# Reading an antibody interface with FeoA, mutation by mutation

The target is ferrous iron transport protein A (FeoA): MLRQDSLSFRGNKPSQAMTLGEARPGFSGTILAVDAAGVEGSLPADELERRLLEMGLMEGATVEVRHQGLIKRDPIAVRINGQASFALRRREAAAIFVISNI

The starting antibody Fv, numbered sequentially along each chain: VH: QVQLVQSGAEVKKPGASVKVSCKASGYTFTYYWMHWVRQAPGQGLEWIGYIDPRRGKAYYNQKFKNRVTMTRDTSTSTAYMELSRLRSEDTAVYYCARNNIDPDTLSYTMDIWGQGTTLTVSS VL: DIQMTQSPSSLSASVGDRVTITCKASQSVRKFGNDRLNWYQQKPGKAPKLLIYAANKLQSGVPSRFSGSGSGTDFTLTISPVQAEDFATYYCQQQTFKTATFGAGTKLELK

Structure prediction before any mutation:
Amino acid sequence: MLRQDSLSFRGNKPSQAMTLGEARPGFSGTILAVDAAGVEGSLPADELERRLLEMGLMEGATVEVRHQGLIKRDPIAVRINGQASFALRRREAAAIFVISNI
Amino acid sequence: QVQLVQSGAEVKKPGASVKVSCKASGYTFTYYWMHWVRQAPGQGLEWIGYIDPRRGKAYYNQKFKNRVTMTRDTSTSTAYMELSRLRSEDTAVYYCARNNIDPDTLSYTMDIWGQGTTLTVSS
Amino acid sequence: DIQMTQSPSSLSASVGDRVTITCKASQSVRKFGNDRLNWYQQKPGKAPKLLIYAANKLQSGVPSRFSGSGSGTDFTLTISPVQAEDFATYYCQQQTFKTATFGAGTKLELK
């Protein structure tokens, strides 16, 4: 259900092409792409992408952010395709491009 | 209603820089990526890159990576493209275009375009 | 990087004709069961205008005489019947994710 613009939140379109690393608890969306280029961390980009794919974080998957940690709101608990939740650090989740379902 | 209004024509000498603006109205600026596309006289469309105005992050066509910078000002809903070390080959019309994602197909489109900014680079 | 090859570079037609313009991608543009291939119309001195998205979906406000077909790598824009206002240049464009690539364009001229 779409919401109207800034004068009526019910009419605003969902933000497009955000990353999962920006999402807050209650977010529900679909993965558009996984692209780890320029993501901070110790892993090479292709290795991070492979690990995310192995967790089921792939194009077309649905994701929900369930919870977040108290310190810097990190890590996030992410439910993938309605299955059990996994912990994911926001810097890793920044490789995951999403569009909100709502 | 929804529109993109670009800055006026520019005339520059080789080696200079240009900064083109694109002001968005009628929609939430930070919800959509903004593309920049150019067209040399008598030629086709050439994609330069896009900026995500929410995060302020840009992705560039490798051809331009060392000479182009895309920025934005969310308080004025304005995107900017700066092209440096200008050459005569940079003479073109420069367009901004809004990136839309269709909710049914998850496809990307350039659904709203600015009117274009003519840049002339001449010695 | 996906290259887009359009043909022909130009063609002539009369009002009432059926015309086809082809576009070939160097690799598949299909994602999520849809082909990420768009068609734009550009008249002289004007910005491009979106006609077709997802290979075959008509943009709002575009007349139904425009249609798109094809899948994977091979795509066609059809105009039937051609009207006086359709003489313009047509571009195919892919955007499977961040990068966008245009074909070189096809100029449709009055015969």

Every structure and outcome described here is a computed prediction, and none comes from an experiment.

## The heavy loops around target Gln16

What happens when heavy threonine 28 goes to isoleucine and heavy isoleucine 101 to asparagine?

The variant scores below the start, which remains the working design. Heavy Thr28 only grazes target Asn12, but heavy Ile101 rests against target Gln16, Ala17, Leu32 and Ile99, and its backbone hydrogen-bonds to Gln16. A polar amide probably suits this largely greasy patch poorly, though the variant has no reliable pose to show it.

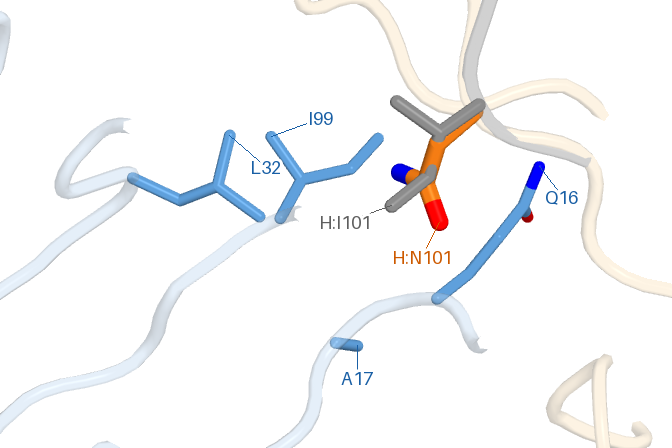
Heavy isoleucine 101 to asparagine, overlaid on the earlier pose, with the old side chain gray, the new one orange and target Gln16, Ala17, Leu32 and Ile99 blue. Throughout, dashed lines are the polar contacts of just the one model drawn; the description keeps to bonds found in a majority of the models.

How does heavy tyrosine 32 to glutamate fare alongside heavy arginine 54 to leucine?

The pair makes a poorer predicted binder and is dropped. Heavy Tyr32 lies against target Gln16, while heavy Arg54 contacts target Met18 and forms a salt bridge with Glu22. Leucine cannot supply that charge, which may contribute, but the variant's placement is uncertain.

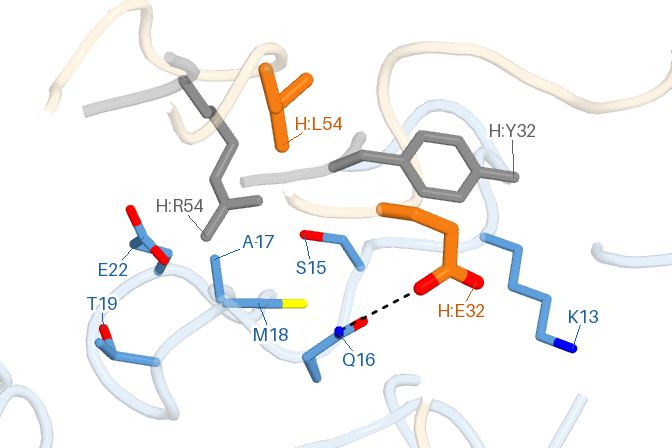
Heavy arginine 54 to leucine and tyrosine 32 to glutamate, near target Gln16, Met18 and Glu22.

What does heavy isoleucine 101 to tyrosine do alone?

It scores below the working design. No dependable pose emerges, so the reason is an inference: a long ring with a polar tip may not fit where compact isoleucine meets target Leu32 and Ile99.

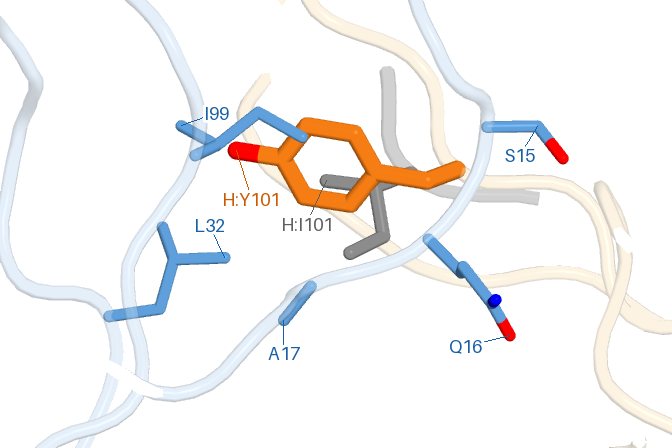
Heavy isoleucine 101 to tyrosine, beside target Gln16, Leu32 and Ile99.

What about heavy tryptophan 33 to valine with light lysine 31 to tyrosine?

This is a poorer predicted binder, and neither mutation stays. Heavy Trp33 covers target Ala17 and Phe97, and light Lys31 pairs with target Glu59. Valine offers much less surface and tyrosine no positive charge. Either loss could matter, and the new complex is too uncertain to interpret.

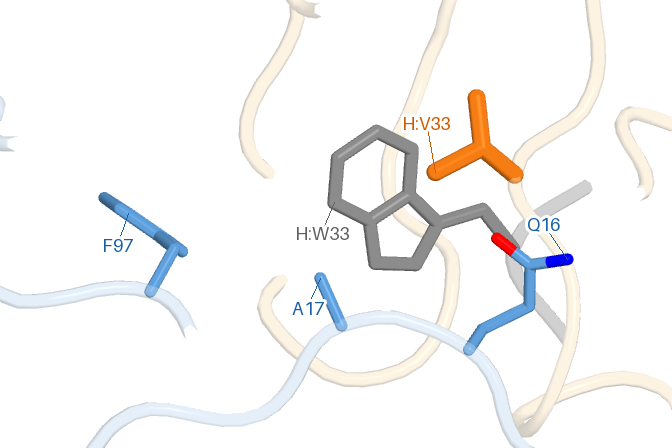
Heavy tryptophan 33 to valine, with target Gln16, Ala17 and Phe97.

## The rim and the CDR3 loops

Where do heavy threonine 28 to asparagine and light threonine 96 to aspartate lead?

They give a far better predicted binder, which becomes the working design. Heavy position 28 trades a faint touch on target Asn12 for one on Lys13, and light position 96 has no stable target contact before or after. Elsewhere, heavy Tyr59 gains a hydrogen bond to target Asp35, while heavy Ile101 leaves target Ala17 and light Phe32 leaves target Leu32. These small changes do not readily explain so large a gain, and neither mutation can be credited alone.

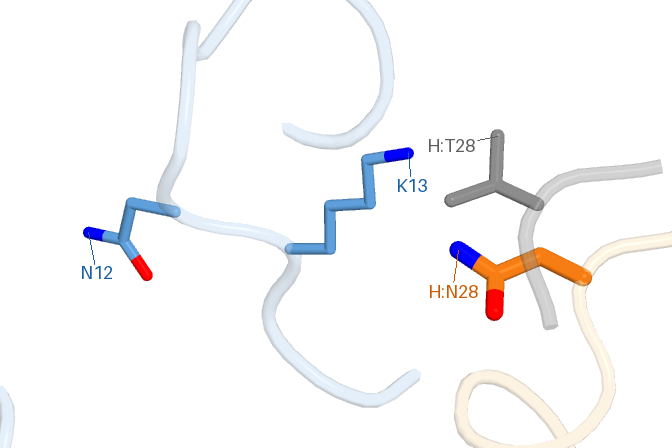
Heavy threonine 28 to asparagine, near target Asn12 and Lys13.

How do light arginine 36 to tyrosine and light phenylalanine 97 to tyrosine compare with that design?

Together they score far below it. Light Arg36 forms a salt bridge with target Glu59, whereas its replacement makes no lasting contact. Light Tyr97 still meets target Ala33, Asp35 and Phe97, but neighbouring light Lys98 stops resting against Asp35. The lost charge pair is a plausible cause, although the added hydroxyl at light position 97 may also cost something.

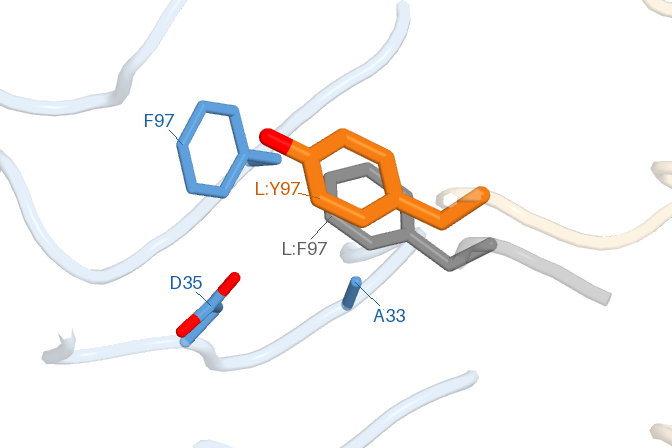
Light phenylalanine 97 to tyrosine, facing target Ala33, Asp35 and Phe97.

What if heavy tyrosine 32 to methionine accompanies heavy isoleucine 101 to tyrosine?

The result is a far poorer predicted binder. Both original residues lean on target Gln16, and the variant cannot be placed with confidence. Tyrosine at heavy position 101 is already unfavorable alone in the starting design, so methionine's share is unclear.

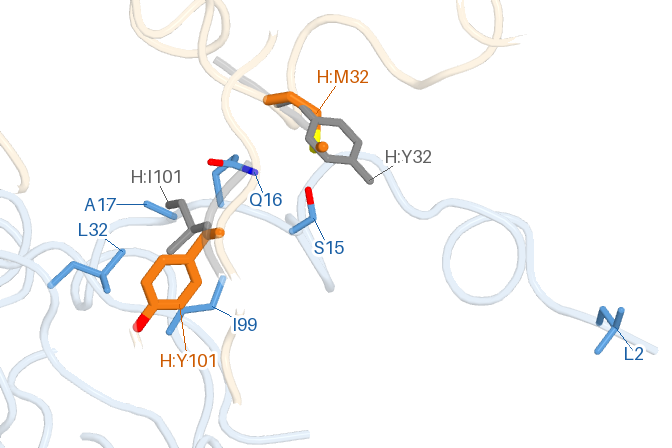
Heavy isoleucine 101 to tyrosine and tyrosine 32 to methionine, around target Gln16, Leu32 and Ile99.

What comes of heavy asparagine 100 to glycine with heavy isoleucine 101 to leucine?

This trial scores below the working design. Glycine loses the hydrogen bond from heavy Asn100 to target Gln16. Heavy Leu101 keeps target Leu32 and Ile99 but gives up both the packing and the backbone bond with Gln16, and heavy Tyr31 slips off target Ser15. A looser hold on this target loop probably explains the drop.

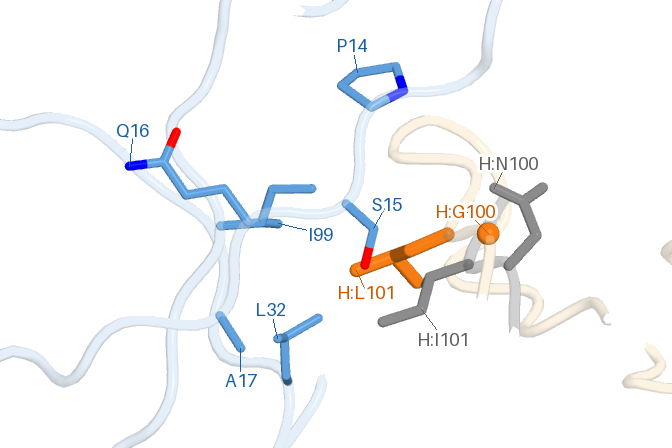
Heavy isoleucine 101 to leucine and asparagine 100 to glycine, with target Ser15, Gln16, Leu32 and Ile99.

## Around target Glu59, Phe97 and Ile99

How does the design respond to light lysine 31 to serine plus light arginine 36 to glutamate?

It is a poorer predicted binder, so both are set aside. Each original residue forms a salt bridge with target Glu59. Light Ser31 merely brushes it, and light Glu36 holds no steady contact. Replacing positive charge with negative near an acidic residue is likely unfavorable.

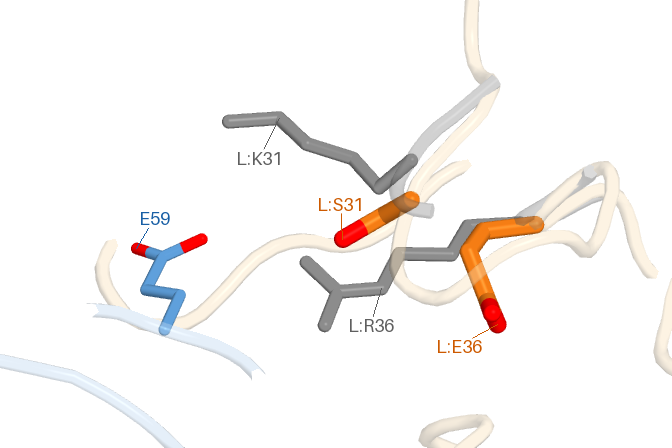
Light lysine 31 to serine and arginine 36 to glutamate near target Glu59, with the old binder overlaid on the new pose.

And heavy isoleucine 101 to valine with light phenylalanine 97 to tyrosine?

The combination scores far below the working design. Valine shortens the side chain that reaches target Gln16, Leu32 and Ile99, while tyrosine adds a hydroxyl to the ring beside target Ala33, Asp35 and Phe97. Even conservative mutations may disturb closely fitted patches, but without a trustworthy pose the cause stays open.

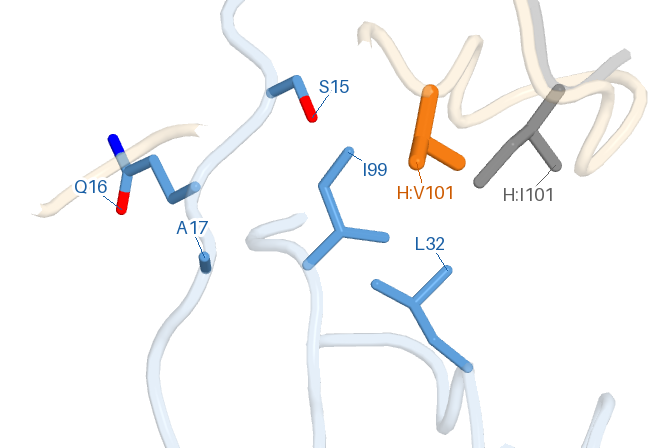
Heavy isoleucine 101 to valine, beside target Gln16, Leu32 and Ile99.

What does light phenylalanine 97 to tryptophan do by itself?

It yields a poorer predicted binder. The larger ring keeps target Ala33 and Asp35 but loses target Phe97, and the pose shifts. Heavy Asn100 and Ile101 lose their hydrogen bonds to target Gln16, and heavy Tyr31 leaves target Ser15. Extra bulk on the light chain seems to unsettle the heavy chain's hold.

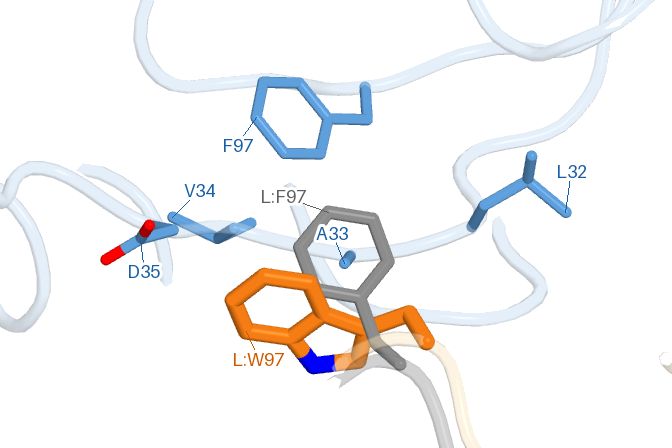
Light phenylalanine 97 to tryptophan, with target Ala33, Asp35 and Phe97.

How does heavy proline 103 to tryptophan fare?

It scores below the working design. Proline only skims target Ile99, whereas tryptophan settles against target Ile99 and Asn101. However, the hydrogen bonds from heavy Asn100 and Ile101 to target Gln16 disappear. The added surface apparently fails to repay that loss, and removing a rigid proline may also alter the loop.

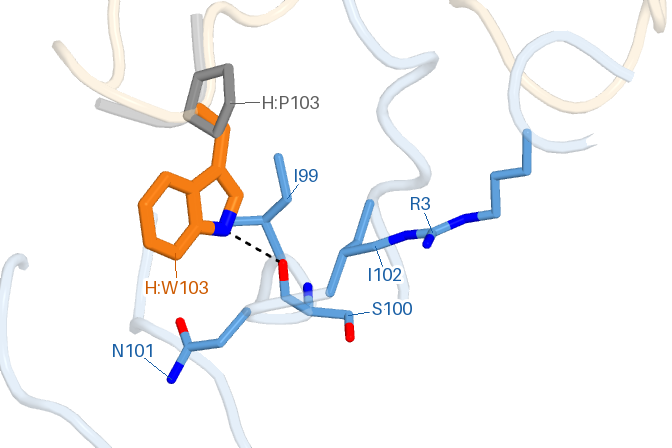
Heavy proline 103 to tryptophan, near target Ile99 and Asn101.

## The contacts at target Ser15 and Asp35

What follows from heavy tyrosine 31 to aspartate with light lysine 31 to arginine?

The variant is a better predicted binder, and both mutations enter the working design. Heavy Asp31 gives up tyrosine's packing against target Gln16 but keeps the backbone bond to it and the contact with Ser15. It adds a hydrogen bond to target Ser15 and a backbone bond with Ala17, whose backbone heavy Arg55 now also engages. Light Arg31 loses the salt bridge to target Glu59, and light Lys98 no longer rests against target Asp35. The richer hydrogen bonding plausibly outweighs those losses, though the trial does not separate the mutations.

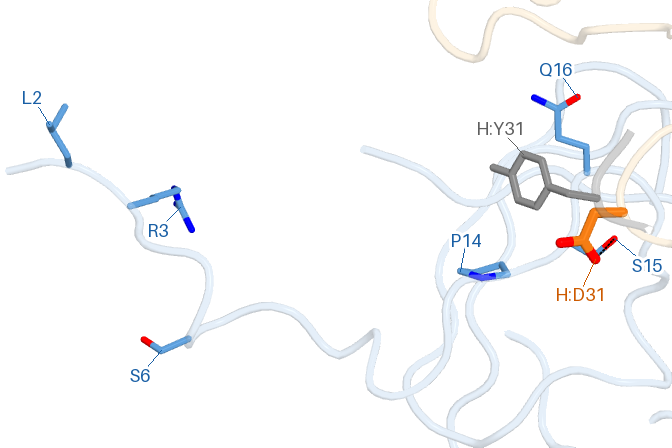
Heavy tyrosine 31 to aspartate, beside target Pro14, Ser15 and Gln16.

What about heavy aspartate 31 to asparagine with heavy tyrosine 59 to arginine?

This pair scores below the new working design. Heavy Asn31 still touches target Ser15 and bonds to the Gln16 backbone, but loses the hydrogen bonds with Ser15 and Ala17. Heavy Arg59 turns a hydrogen bond with target Asp35 into a salt bridge. Aspartate may be the better acceptor for the serine, though arginine could carry its own cost.

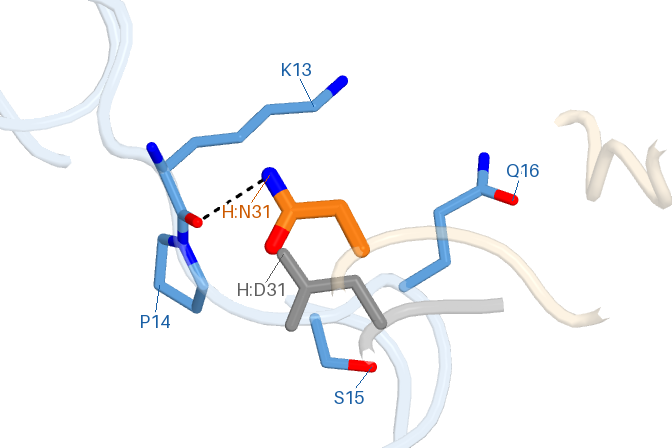
Heavy aspartate 31 to asparagine, with target Ser15 and Gln16.

## The nonpolar side chains of both chains

Where does light phenylalanine 97 to methionine land?

It lands far below the working design. Methionine meets the same target residues, Ala33, Asp35 and Phe97, and heavy Leu106 gains contact with target Leu32. Yet heavy Asp31 and Arg55 lose their bonds to the target Ala17 backbone, and Arg55 loses its salt bridge with target Glu22. A rigid ring of phenylalanine's size may position the antibody in a way that a flexible chain cannot.

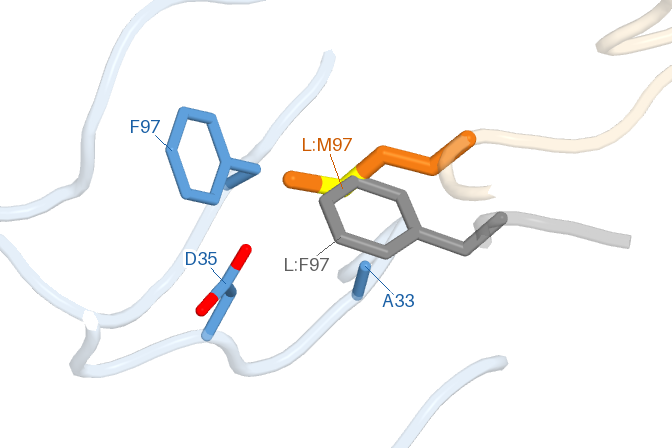
Light phenylalanine 97 to methionine, facing target Ala33, Asp35 and Phe97.

What is the effect of light phenylalanine 32 to valine?

It scores above the working design and is carried forward. Both side chains lie against target Glu59 and Gly60, so the contacts do not explain the gain. A smaller nonpolar group may simply sit more comfortably on this loop.

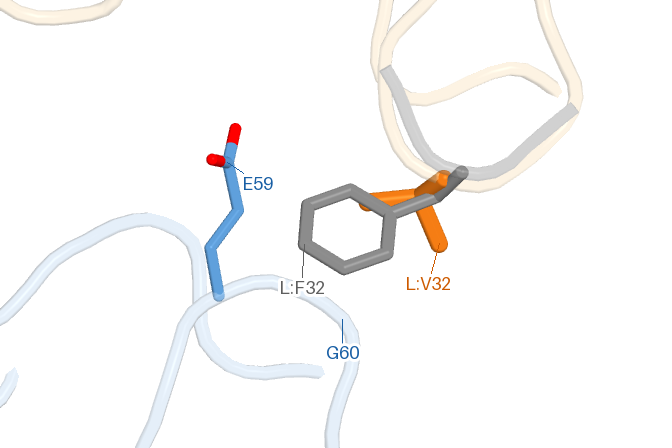
Light phenylalanine 32 to valine, next to target Glu59 and Gly60.

How do heavy leucine 106 to isoleucine and light valine 32 to lysine perform?

They make a poorer predicted binder and are not kept. Heavy Ile106 preserves the contact with target Thr30. Light Lys32 touches target Gly60 but loses Glu59, forming no salt bridge despite its opposite charge. That lost contact may be the cost, although the altered branching at heavy position 106 could contribute.

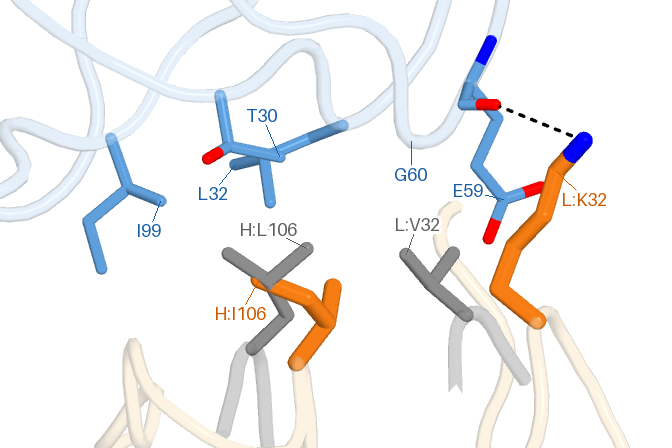
Heavy leucine 106 to isoleucine and light valine 32 to lysine, with target Thr30, Glu59 and Gly60.

What does heavy isoleucine 101 to leucine do on its own?

It scores far below the working design. Leucine retains target Leu32 and Ile99, but its backbone bond and packing move from target Gln16 to Ser15. Heavy Asp31 loses its hold on Ser15 and its backbone bond with target Ala17, while light Lys98 regains packing against target Asp35. Moving a side-chain branch appears enough to misalign the heavy chain along the target loop.

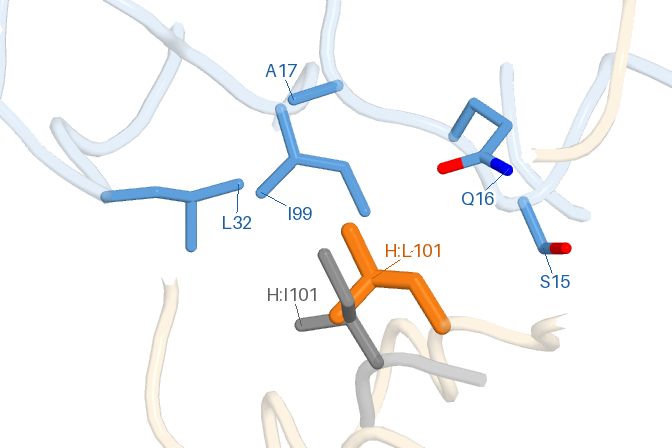
Heavy isoleucine 101 to leucine, among target Ser15, Gln16, Ala17, Leu32 and Ile99.

## The whole interface

The best design carries heavy Asn28 and Asp31 with light Arg31, Val32 and Asp96. It is a far better predicted binder than the start, and its interface is modelled with confidence.

Its sequence is: VH: QVQLVQSGAEVKKPGASVKVSCKASGYNFTDYWMHWVRQAPGQGLEWIGYIDPRRGKAYYNQKFKNRVTMTRDTSTSTAYMELSRLRSEDTAVYYCARNNIDPDTLSYTMDIWGQGTTLTVSS VL: DIQMTQSPSSLSASVGDRVTITCKASQSVRRVGNDRLNWYQQKPGKAPKLLIYAANKLQSGVPSRFSGSGSGTDFTLTISPVQAEDFATYYCQQQDFKTATFGAGTKLELK

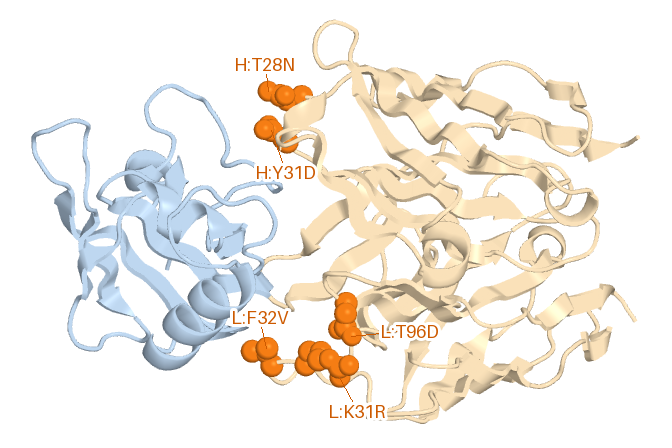
The final complex, with the target pale blue, the binder pale orange and side chains that differ from the start as orange spheres.

What does FeoA want from a binder?

The predictions favor close hydrogen bonding along target Ser15, Gln16 and Ala17, supplied by a short acidic side chain at heavy position 31 together with heavy Asn100 and the Ile101 backbone. Aromatic heavy Tyr32 and Trp33 cover the same loop. The clearest preferences, supported by single mutations, are isoleucine at heavy 101 against target Leu32 and Ile99, phenylalanine at light 97 against target Ala33 and Phe97, and compact valine over phenylalanine at light 32.

Around these, the modelled interface matches the target's acidic residues: heavy Arg54 and Arg55 meet Glu22, heavy Lys57 and Tyr59 meet Asp35, and light Arg36 meets Glu59. Variants that remove heavy Arg54 or light Arg36 score lower, though each also carries another mutation. The predictions disfavor changing the size or shape of heavy Ile101 or light Phe97, and adding bulk that gains local contact at the expense of the hydrogen bonds to target Gln16.